Scientist: The target is the archaeal molybdopterin synthase sulfur carrier subunit.

Target sequence: MEVVIKLHGDIREKAGTDTVKLPINENETVDTLLIRLSKRHPVVIEAILDPTTGELKPYFNILLNGRRIQQLRGIHTKLKDRDEIAIFPPVAGGLTDFEKR

Starting minibinder sequence: DLFDPNLDEEERRLRFRILIILQIAKYRVMKGMSEKEALEYIKQIEKRLGSKKYQHYIDKGRRDVREYFRRNQ

This is the structural model for those sequences.
Amino acid sequence: MEVVIKLHGDIREKAGTDTVKLPINENETVDTLLIRLSKRHPVVIEAILDPTTGELKPYFNILLNGRRIQQLRGIHTKLKDRDEIAIFPPVAGGLTDFEKR
Amino acid sequence: DLFDPNLDEEERRLRFRILIILQIAKYRVMKGMSEKEALEYIKQIEKRLGSKKYQHYIDKGRRDVREYFRRNQ
């Protein structure tokens, strides 16, 4: 089983690609997928998560098949074979935590 | 074994936060963070989380940091 992760904005440059394909096991969820992504592209995870809390940054959007995961079960949302994840970085850096670190 | 069907959502959220933070720590070590800084980072995260439930992940994370520096320093 496999999912496709589409990276948008400056995340593409940080990762060196706009697309990441990751294998998933049965019963995997967005949170386990993000853990897998952190091993292959840690710079992406460092950009999208607060390194102090491990929570998703507030201006960040993750879509599962076009729907925001906040409209589903958040990072606990179950994944299926061939699901498509889209990751959109924070808009303009003036509101991101990285600028105050 | 990232997935555990017996965990409720709060426990899964806590485990996720711990594992992600430890991956960030490993990454920062590879990018030049000192051993002292990395262990302090892990210590501060351990204190902030306040939970002992996933202490074995925290313990493994510290061992991995120390082993990295033993082998590369």
């Amino acid at each position: 089983m496999e999912v496709v992760i589409k990276l948008h904005g400056d995340i593409r440059e940080k990762a060196g690609t706009d697309t990441v394909k990751l294998p998933i096991n049965e019963n995997e969820t967005v949170d386990t997928l993000l853990i897998r992504l952190s091993k292959r592209h840690p710079v992406v995870i460092e950009a999208i998560l607060d390194p102090t809390t491990g929570e998703l940054k507030p201006y960040f959007n993750i879509l599962l098949n076009g729907r925001r995961i906040q409209q589903l079960r958040g990072i606990h949302t179950k994944l299926k074979d061939r699901d498509e994840i889209a990751i959109f970085p924070p808009v303009a850096g003036g509101l991101t935590d990285f600028e105050k670190r | 074994d990232l997935f555990d069907p017996n965990l409720d959502e709060e426990e899964r959220r806590l485990r996720f936060r711990i594992l992600i933070i430890l991956q960030i720590a490993k990454y920062r070590v590879m990018k030049g963070m000192s051993e002292k800084e990395a262990l302090e980072y892990i210590k501060q995260i351990e204190k902030r989380l306040g939970s002992k439930k996933y202490q074995h992940y925290i313990d493994k994370g510290r061992r991995d940091v120390r082993e990295y520096f033993r082998r590369n320093q």

Every structure and effect on binding discussed here is computed, not measured.

The first trial is Phe16Gln, in the binder's first helix, where the phenylalanine rests against the target's Asp31, Leu34, Ile35 and Ile75. What happens?

Colleague: It is predicted to be strongly deleterious, and the variant cannot be placed reliably on the target. A polar amide is probably a poor cover for this largely hydrophobic patch. The starting sequence remains the best design so far.

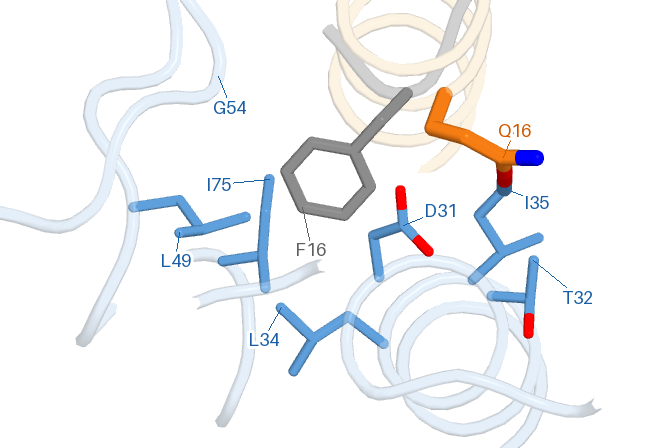
Phe16Gln, with the old side chain in gray, the new one in orange, and target residues including Asp31, Leu34, Ile35 and Ile75 in blue. Here and below, any dashes link polar atoms that lie close in one sampled model; the discussion ignores those that don't recur across predictions.

Scientist: Earlier in that helix, Glu9 forms a salt bridge with target Arg73 and touches His76. What about Glu9Asn?

Colleague: That is predicted to be neutral and isn't kept. Asparagine still touches His76, but the salt bridge goes, as do the bonds from binder Arg12 to target Thr29 and Asp31. The charge pair with Arg73 appears dispensable.

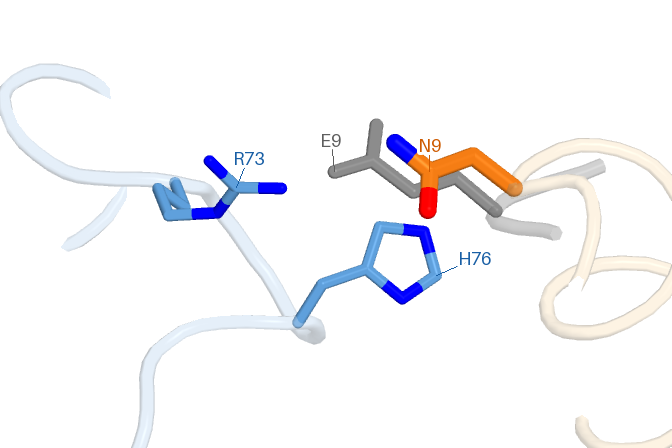
Glu9Asn beside target Arg73 and His76.

Scientist: Arg28Asp reverses a charge on the first helix, where the arginine pairs with target Glu46 and leans on Pro51. How does it fare?

Colleague: It brings a large predicted loss, with no trustworthy model of the complex. Aspartate is much shorter and would set one negative charge near another, likely turning attraction into repulsion.

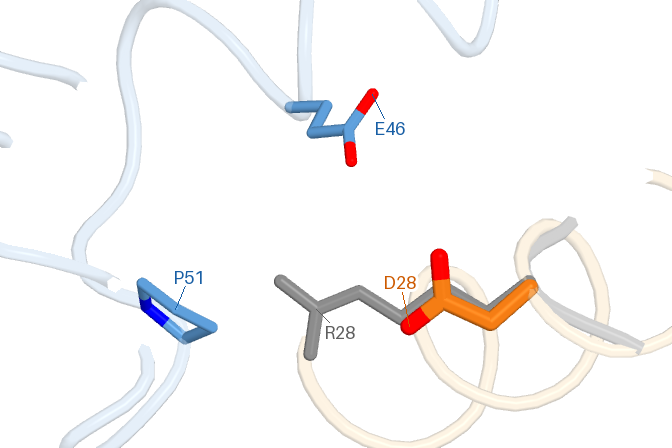
Arg28Asp with target Glu46 and Pro51.

Scientist: Next door, binder Tyr27 lies against the target helix bearing Pro42, Val43 and Glu46. What does Tyr27Val do?

Colleague: It is predicted to be deleterious. Valine touches the same residues, but presumably covers them less fully, and its branched shape is less suited to a helix. Elsewhere, binder Gln23 loses target Lys39. Binder Arg13 gains a hydrogen bond to target His76, and binder Lys31 a salt bridge to target Glu46, without making up the difference.

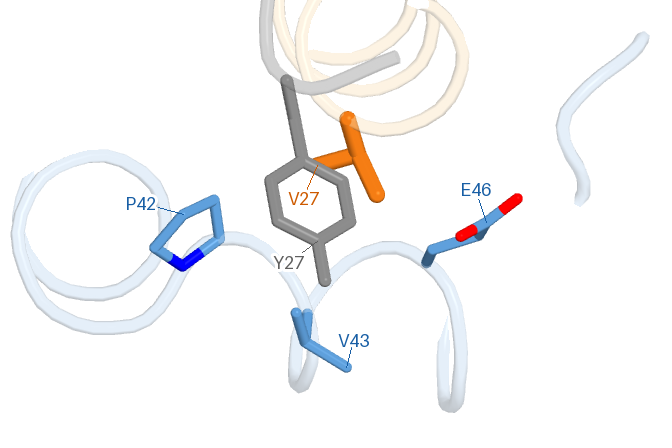
Tyr27Val against target Pro42, Val43 and Glu46.

Scientist: Back to binder Phe16, on target Asp31, Leu34, Ile35 and Ile75. What is the result for Phe16Glu?

Colleague: A large predicted loss, and the binder's position becomes uncertain. Burying a carboxylate among hydrophobic side chains is costly, and repulsion from target Asp31 may add to that cost.

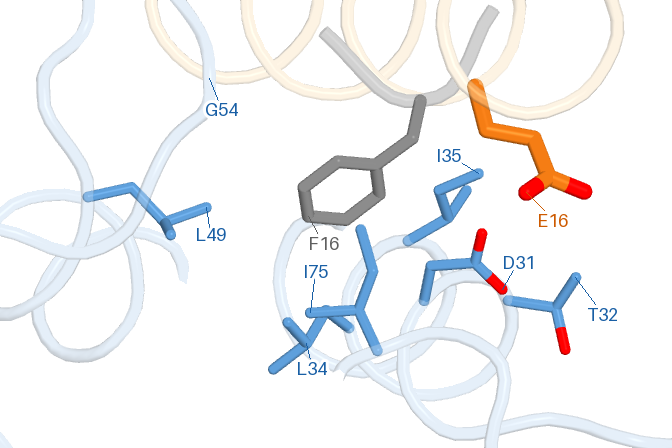
Phe16Glu among target residues including Asp31, Leu34, Ile35 and Ile75.

Scientist: Ile24, on the binder's first helix, contacts Pro51 in a target loop. How does Ile24Lys compare?

Colleague: The mutation is predicted to be strongly deleterious. No dependable arrangement emerges, but I infer that the proline ring needs a compact nonpolar partner, which a flexible, charged lysine doesn't supply.

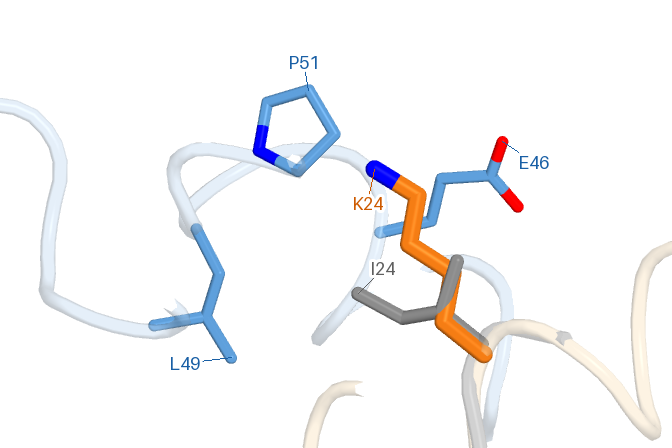
Ile24Lys near target Glu46, Leu49 and Pro51.

Scientist: In the binder's opening loop, Phe3 touches target Asn27. Does Phe3Trp change anything?

Colleague: It is predicted to be neutral, so phenylalanine stays. Tryptophan only grazes Asn27, which suggests that this contact contributes little and that a larger ring finds nothing more to cover.

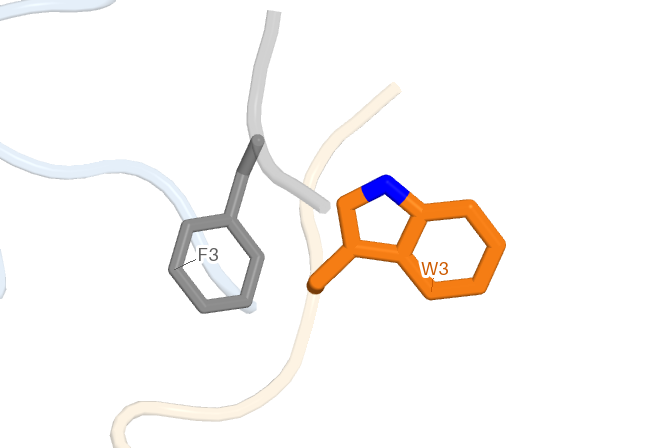
Phe3Trp, with the old binder laid onto the new pose and no target residue near enough to draw.

Scientist: And Gln23Tyr? That glutamine, in the binder's first helix, sits against target Ser38 and Lys39.

Colleague: There is a predicted loss, and the model doesn't settle on a bound position. A rigid aromatic ring may fit poorly against this polar stretch of helix, where the slimmer glutamine can bend.

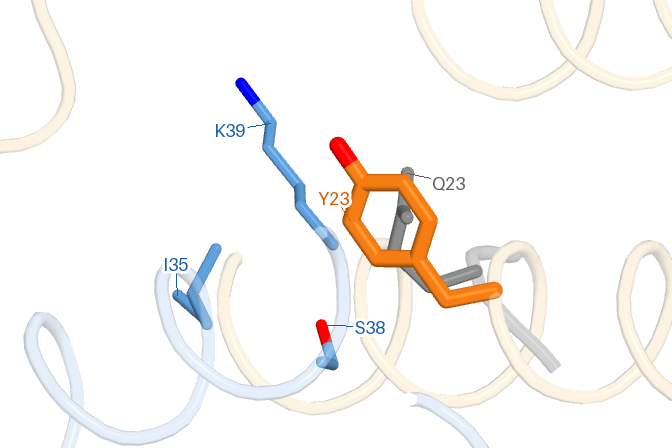
Gln23Tyr with target Ile35, Ser38 and Lys39.

Scientist: On the binder's second helix, Arg48 reaches target Thr52. What comes of Arg48His?

Colleague: Predicted binding is essentially unchanged, and the mutation isn't adopted. The shorter histidine hardly reaches Thr52, and binder Gln23 loses its contact with target Lys39. Neither contact seems decisive.

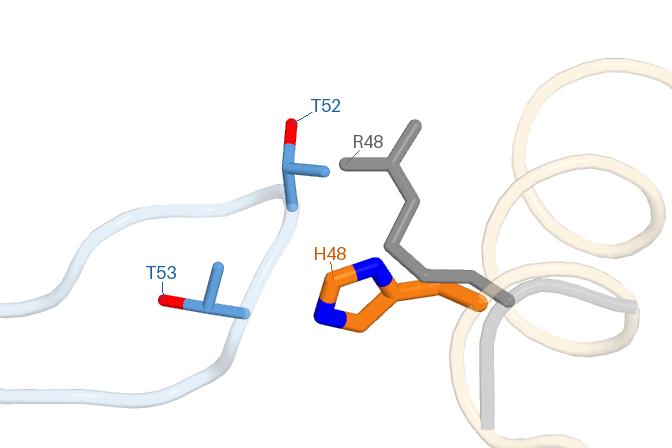
Arg48His beside target Thr52 and Thr53.

Scientist: Binder Arg12, in the first helix, donates a hydrogen bond to target Thr29 and forms a salt bridge with Asp31. What about Arg12Tyr?

Colleague: That is predicted to be strongly deleterious, with no reliable placement. Tyrosine cannot supply the positive charge that suits Asp31. Yet those bonds also vanish with Glu9Asn at no clear cost, so their loss is probably only part of the explanation.

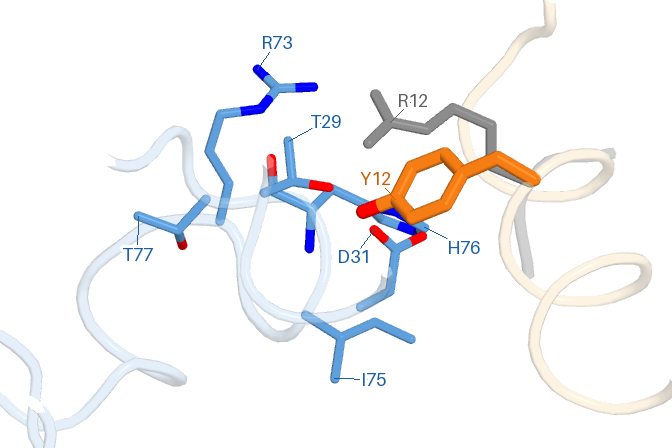
Arg12Tyr laid onto the earlier design's pose, with target residues including Thr29, Asp31 and His76.

Scientist: Phe16Trp puts a different aromatic ring where the binder meets target Asp31, Leu34, Ile35 and Ile75. How does that trial go?

Colleague: It gives a predicted loss, though a milder one than glutamine or glutamate. The bound geometry is again uncertain. Tryptophan keeps much of the hydrophobic character but may be too bulky for the space.

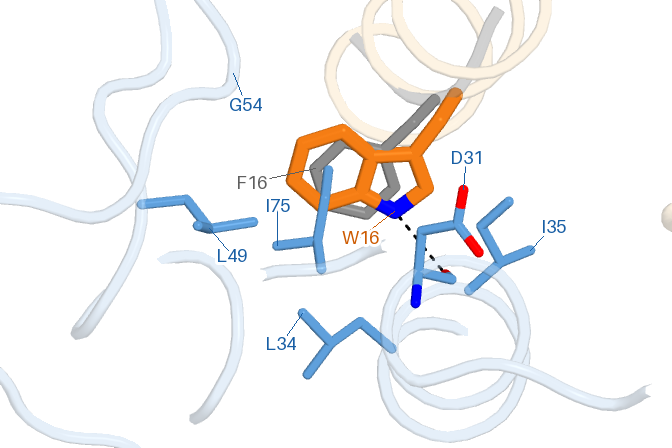
Phe16Trp among target residues including Leu34, Ile35, Leu49 and Ile75.

Scientist: One helical turn along, binder Ile20 nestles against target Ile35, Ile45 and Leu49. What does Ile20Tyr do?

Colleague: The predicted loss is large, and no convincing complex forms in the model. These aliphatic target residues probably leave too little room for the ring and offer its hydroxyl no partner.

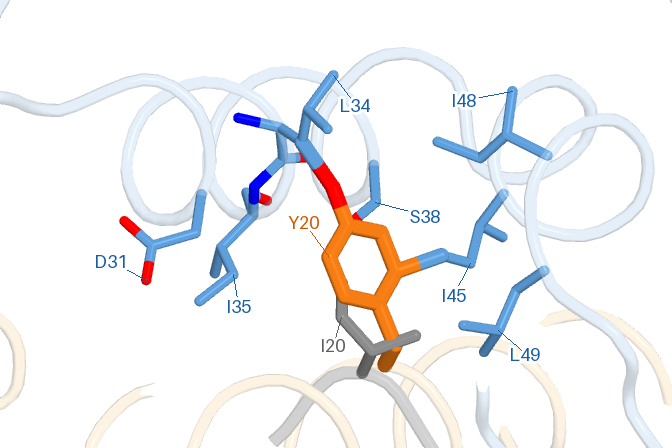
Ile20Tyr with target residues including Ile35, Ile45 and Leu49.

Scientist: What of Tyr27Arg, replacing the binder ring that lies over target Pro42, Val43 and Glu46?

Colleague: It is predicted to be deleterious, and its contacts can't be assigned with confidence. Arginine could in principle pair with Glu46, but together with the valine result, this suggests that the surface prefers a broad ring. The starting sequence is still the best design so far.

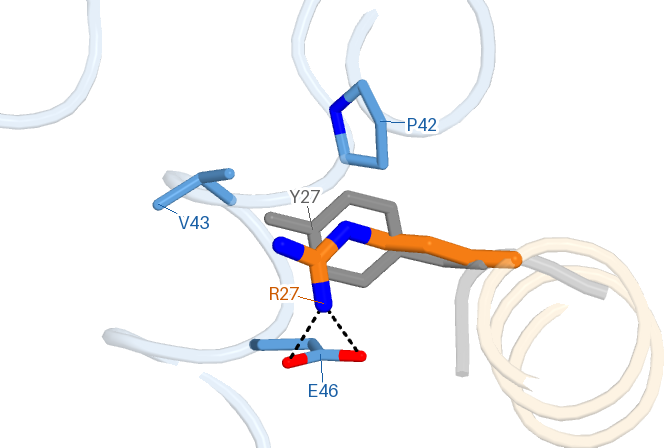
Tyr27Arg by target Pro42, Val43 and Glu46.

Scientist: Ile21, on the binder's first helix, touches Thr53 and Gly54 in the target loop. What happens with Ile21Leu?

Colleague: It is predicted to be strongly beneficial, and the variant becomes the best design so far. Leucine keeps those contacts and extends to target Pro51 and Thr52, although binder Leu2 loses target Thr32. Leucine is the same size as isoleucine but branches farther from the backbone, which probably lets it follow the loop more closely. It also tends to favor helices.

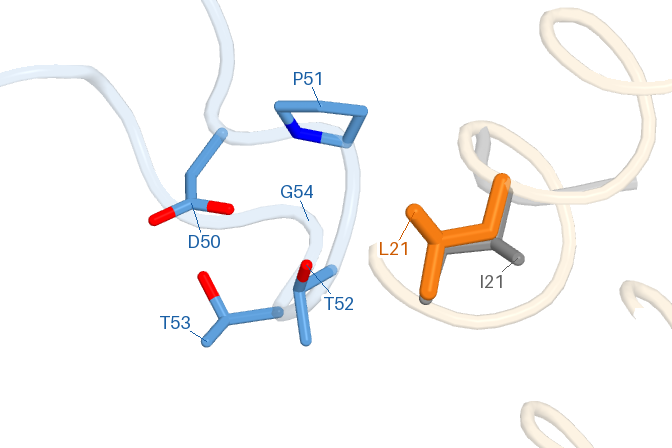
Ile21Leu along the target loop from Asp50 to Gly54.

Scientist: With Leu21 in place, the next mutation is Tyr54Phe. This tyrosine lies in a binder loop and has no consistent contact with the target. What is the effect?

Colleague: A predicted gain, so it joins Leu21 in the best design so far. Phenylalanine makes no lasting target contact either, but binder Leu2 regains target Thr32, and binder Ile24 now touches target Glu46. Removing the hydroxyl may adjust the binder's own packing, though the contacts don't establish a cause.

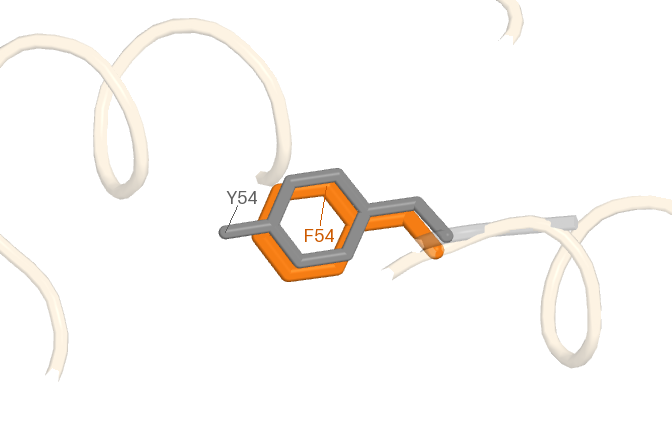
Tyr54Phe in the binder, with no target residue close enough to show.

Scientist: On that background, how does Arg12Asn fare? The binder's arginine is again bonded to target Thr29 and Asp31.

Colleague: It produces a large predicted loss and is dropped. Asparagine merely brushes Asp31 and makes neither bond, while binder Ile20 picks up target Gly54. Since tyrosine also fares badly, a long, positive side chain seems to matter here, even if its individual bonds come and go.

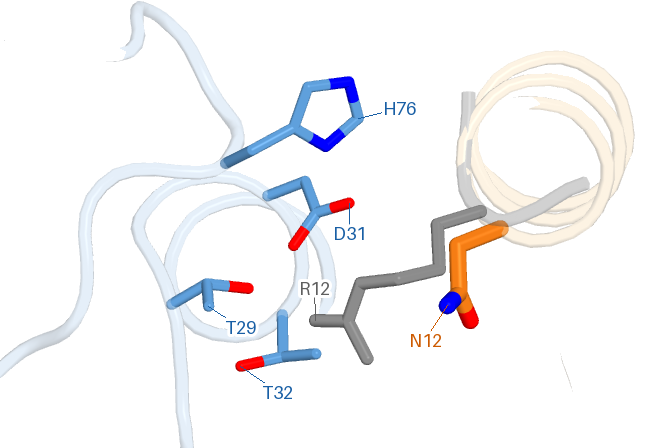
Arg12Asn near target Thr29, Asp31, Thr32 and His76.

Scientist: In the best design so far, Phe16 touches target Asp31, Leu34, Ile35, Leu49 and Ile75. What about Phe16Met?

Colleague: That is predicted to be beneficial and is carried forward with Leu21 and Phe54. Methionine retains all those contacts except Leu49. Binder Ile20 adds target Leu34 and Ser38, and binder Arg48 gains contact with target Thr52. A flexible nonpolar chain may cover the patch while letting its neighbors settle closer, which would also fit the losses with polar residues and with bulky tryptophan.

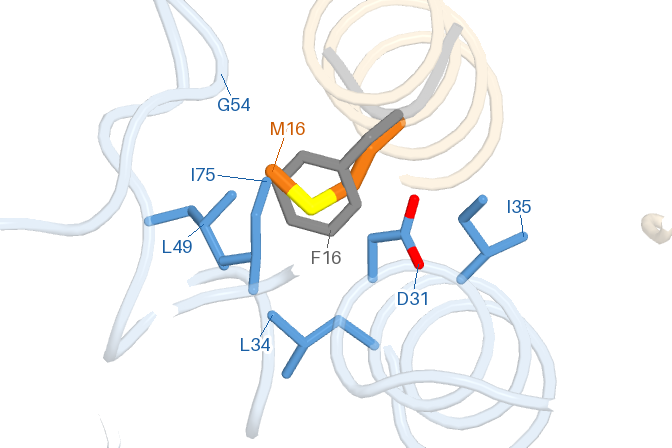
Phe16Met among target residues including Asp31, Leu34, Ile35 and Ile75.

Scientist: The adjacent binder residue, Arg15, only skims target Asp31 and Thr32. What does Arg15Tyr give?

Colleague: It is predicted to be strongly deleterious, so arginine stays. Tyrosine finds no stable contact with the target. Binder Met16 loses target Leu34 and Ile75, and binder Arg13 also loses Ile75, although binder Ile20 gains target Gly54. The mutation may shift how the helix sits, or remove a useful positive charge near Asp31.

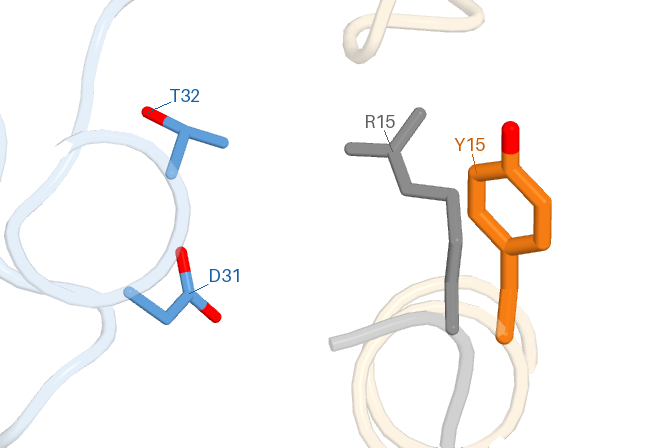
Arg15Tyr beside target Asp31 and Thr32.

Scientist: Which design is the best overall?

Colleague: The one combining Ile21Leu, Tyr54Phe and Phe16Met. It shows a large predicted gain over the start, and its interface is modelled with confidence.

Final sequence: DLFDPNLDEEERRLRMRILILLQIAKYRVMKGMSEKEALEYIKQIEKRLGSKKFQHYIDKGRRDVREYFRRNQ

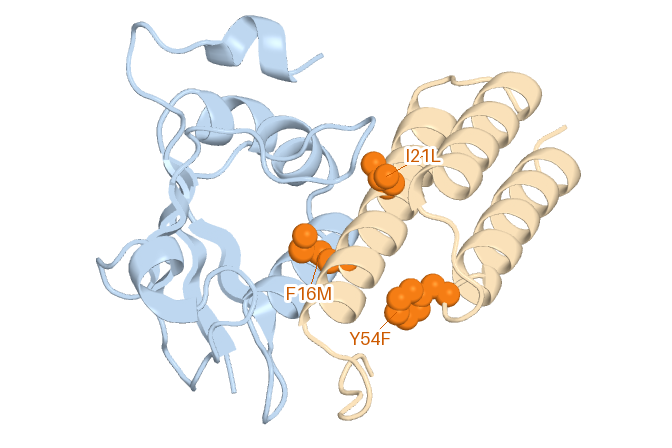
The whole final complex, with the target in pale blue, the binder in pale orange, and side chains that differ from the start as orange spheres.

Scientist: So what does this target want from a binder?

Colleague: The predictions favor a helix with a closely fitted nonpolar face. Binder position 16 does best with methionine against target Leu34, Ile35 and Ile75, and position 20 suits isoleucine against target Ile35, Ile45 and Leu49. Leucine at 21 follows the target loop from Pro51 to Gly54, while isoleucine at 24 covers Pro51. At 27, tyrosine is preferred over valine or arginine for target Pro42, Val43 and Glu46.

Around that face, they favor binder Arg28 opposite target Glu46, a slim glutamine at 23, and arginines at 12 and 15 near target Asp31, although neither of those two has a firm contact in the final model. Phenylalanine at binder position 54 seems to help indirectly, and positions 3, 9 and 48 tolerate the substitutions tried.

The predictions argue against polar or charged residues at 16, lysine at 24, larger rings at 16, 20 and 23, and giving up the arginines near the target's Asp31 and Glu46. The favored changes are modest ones that keep or increase nonpolar character without adding bulk.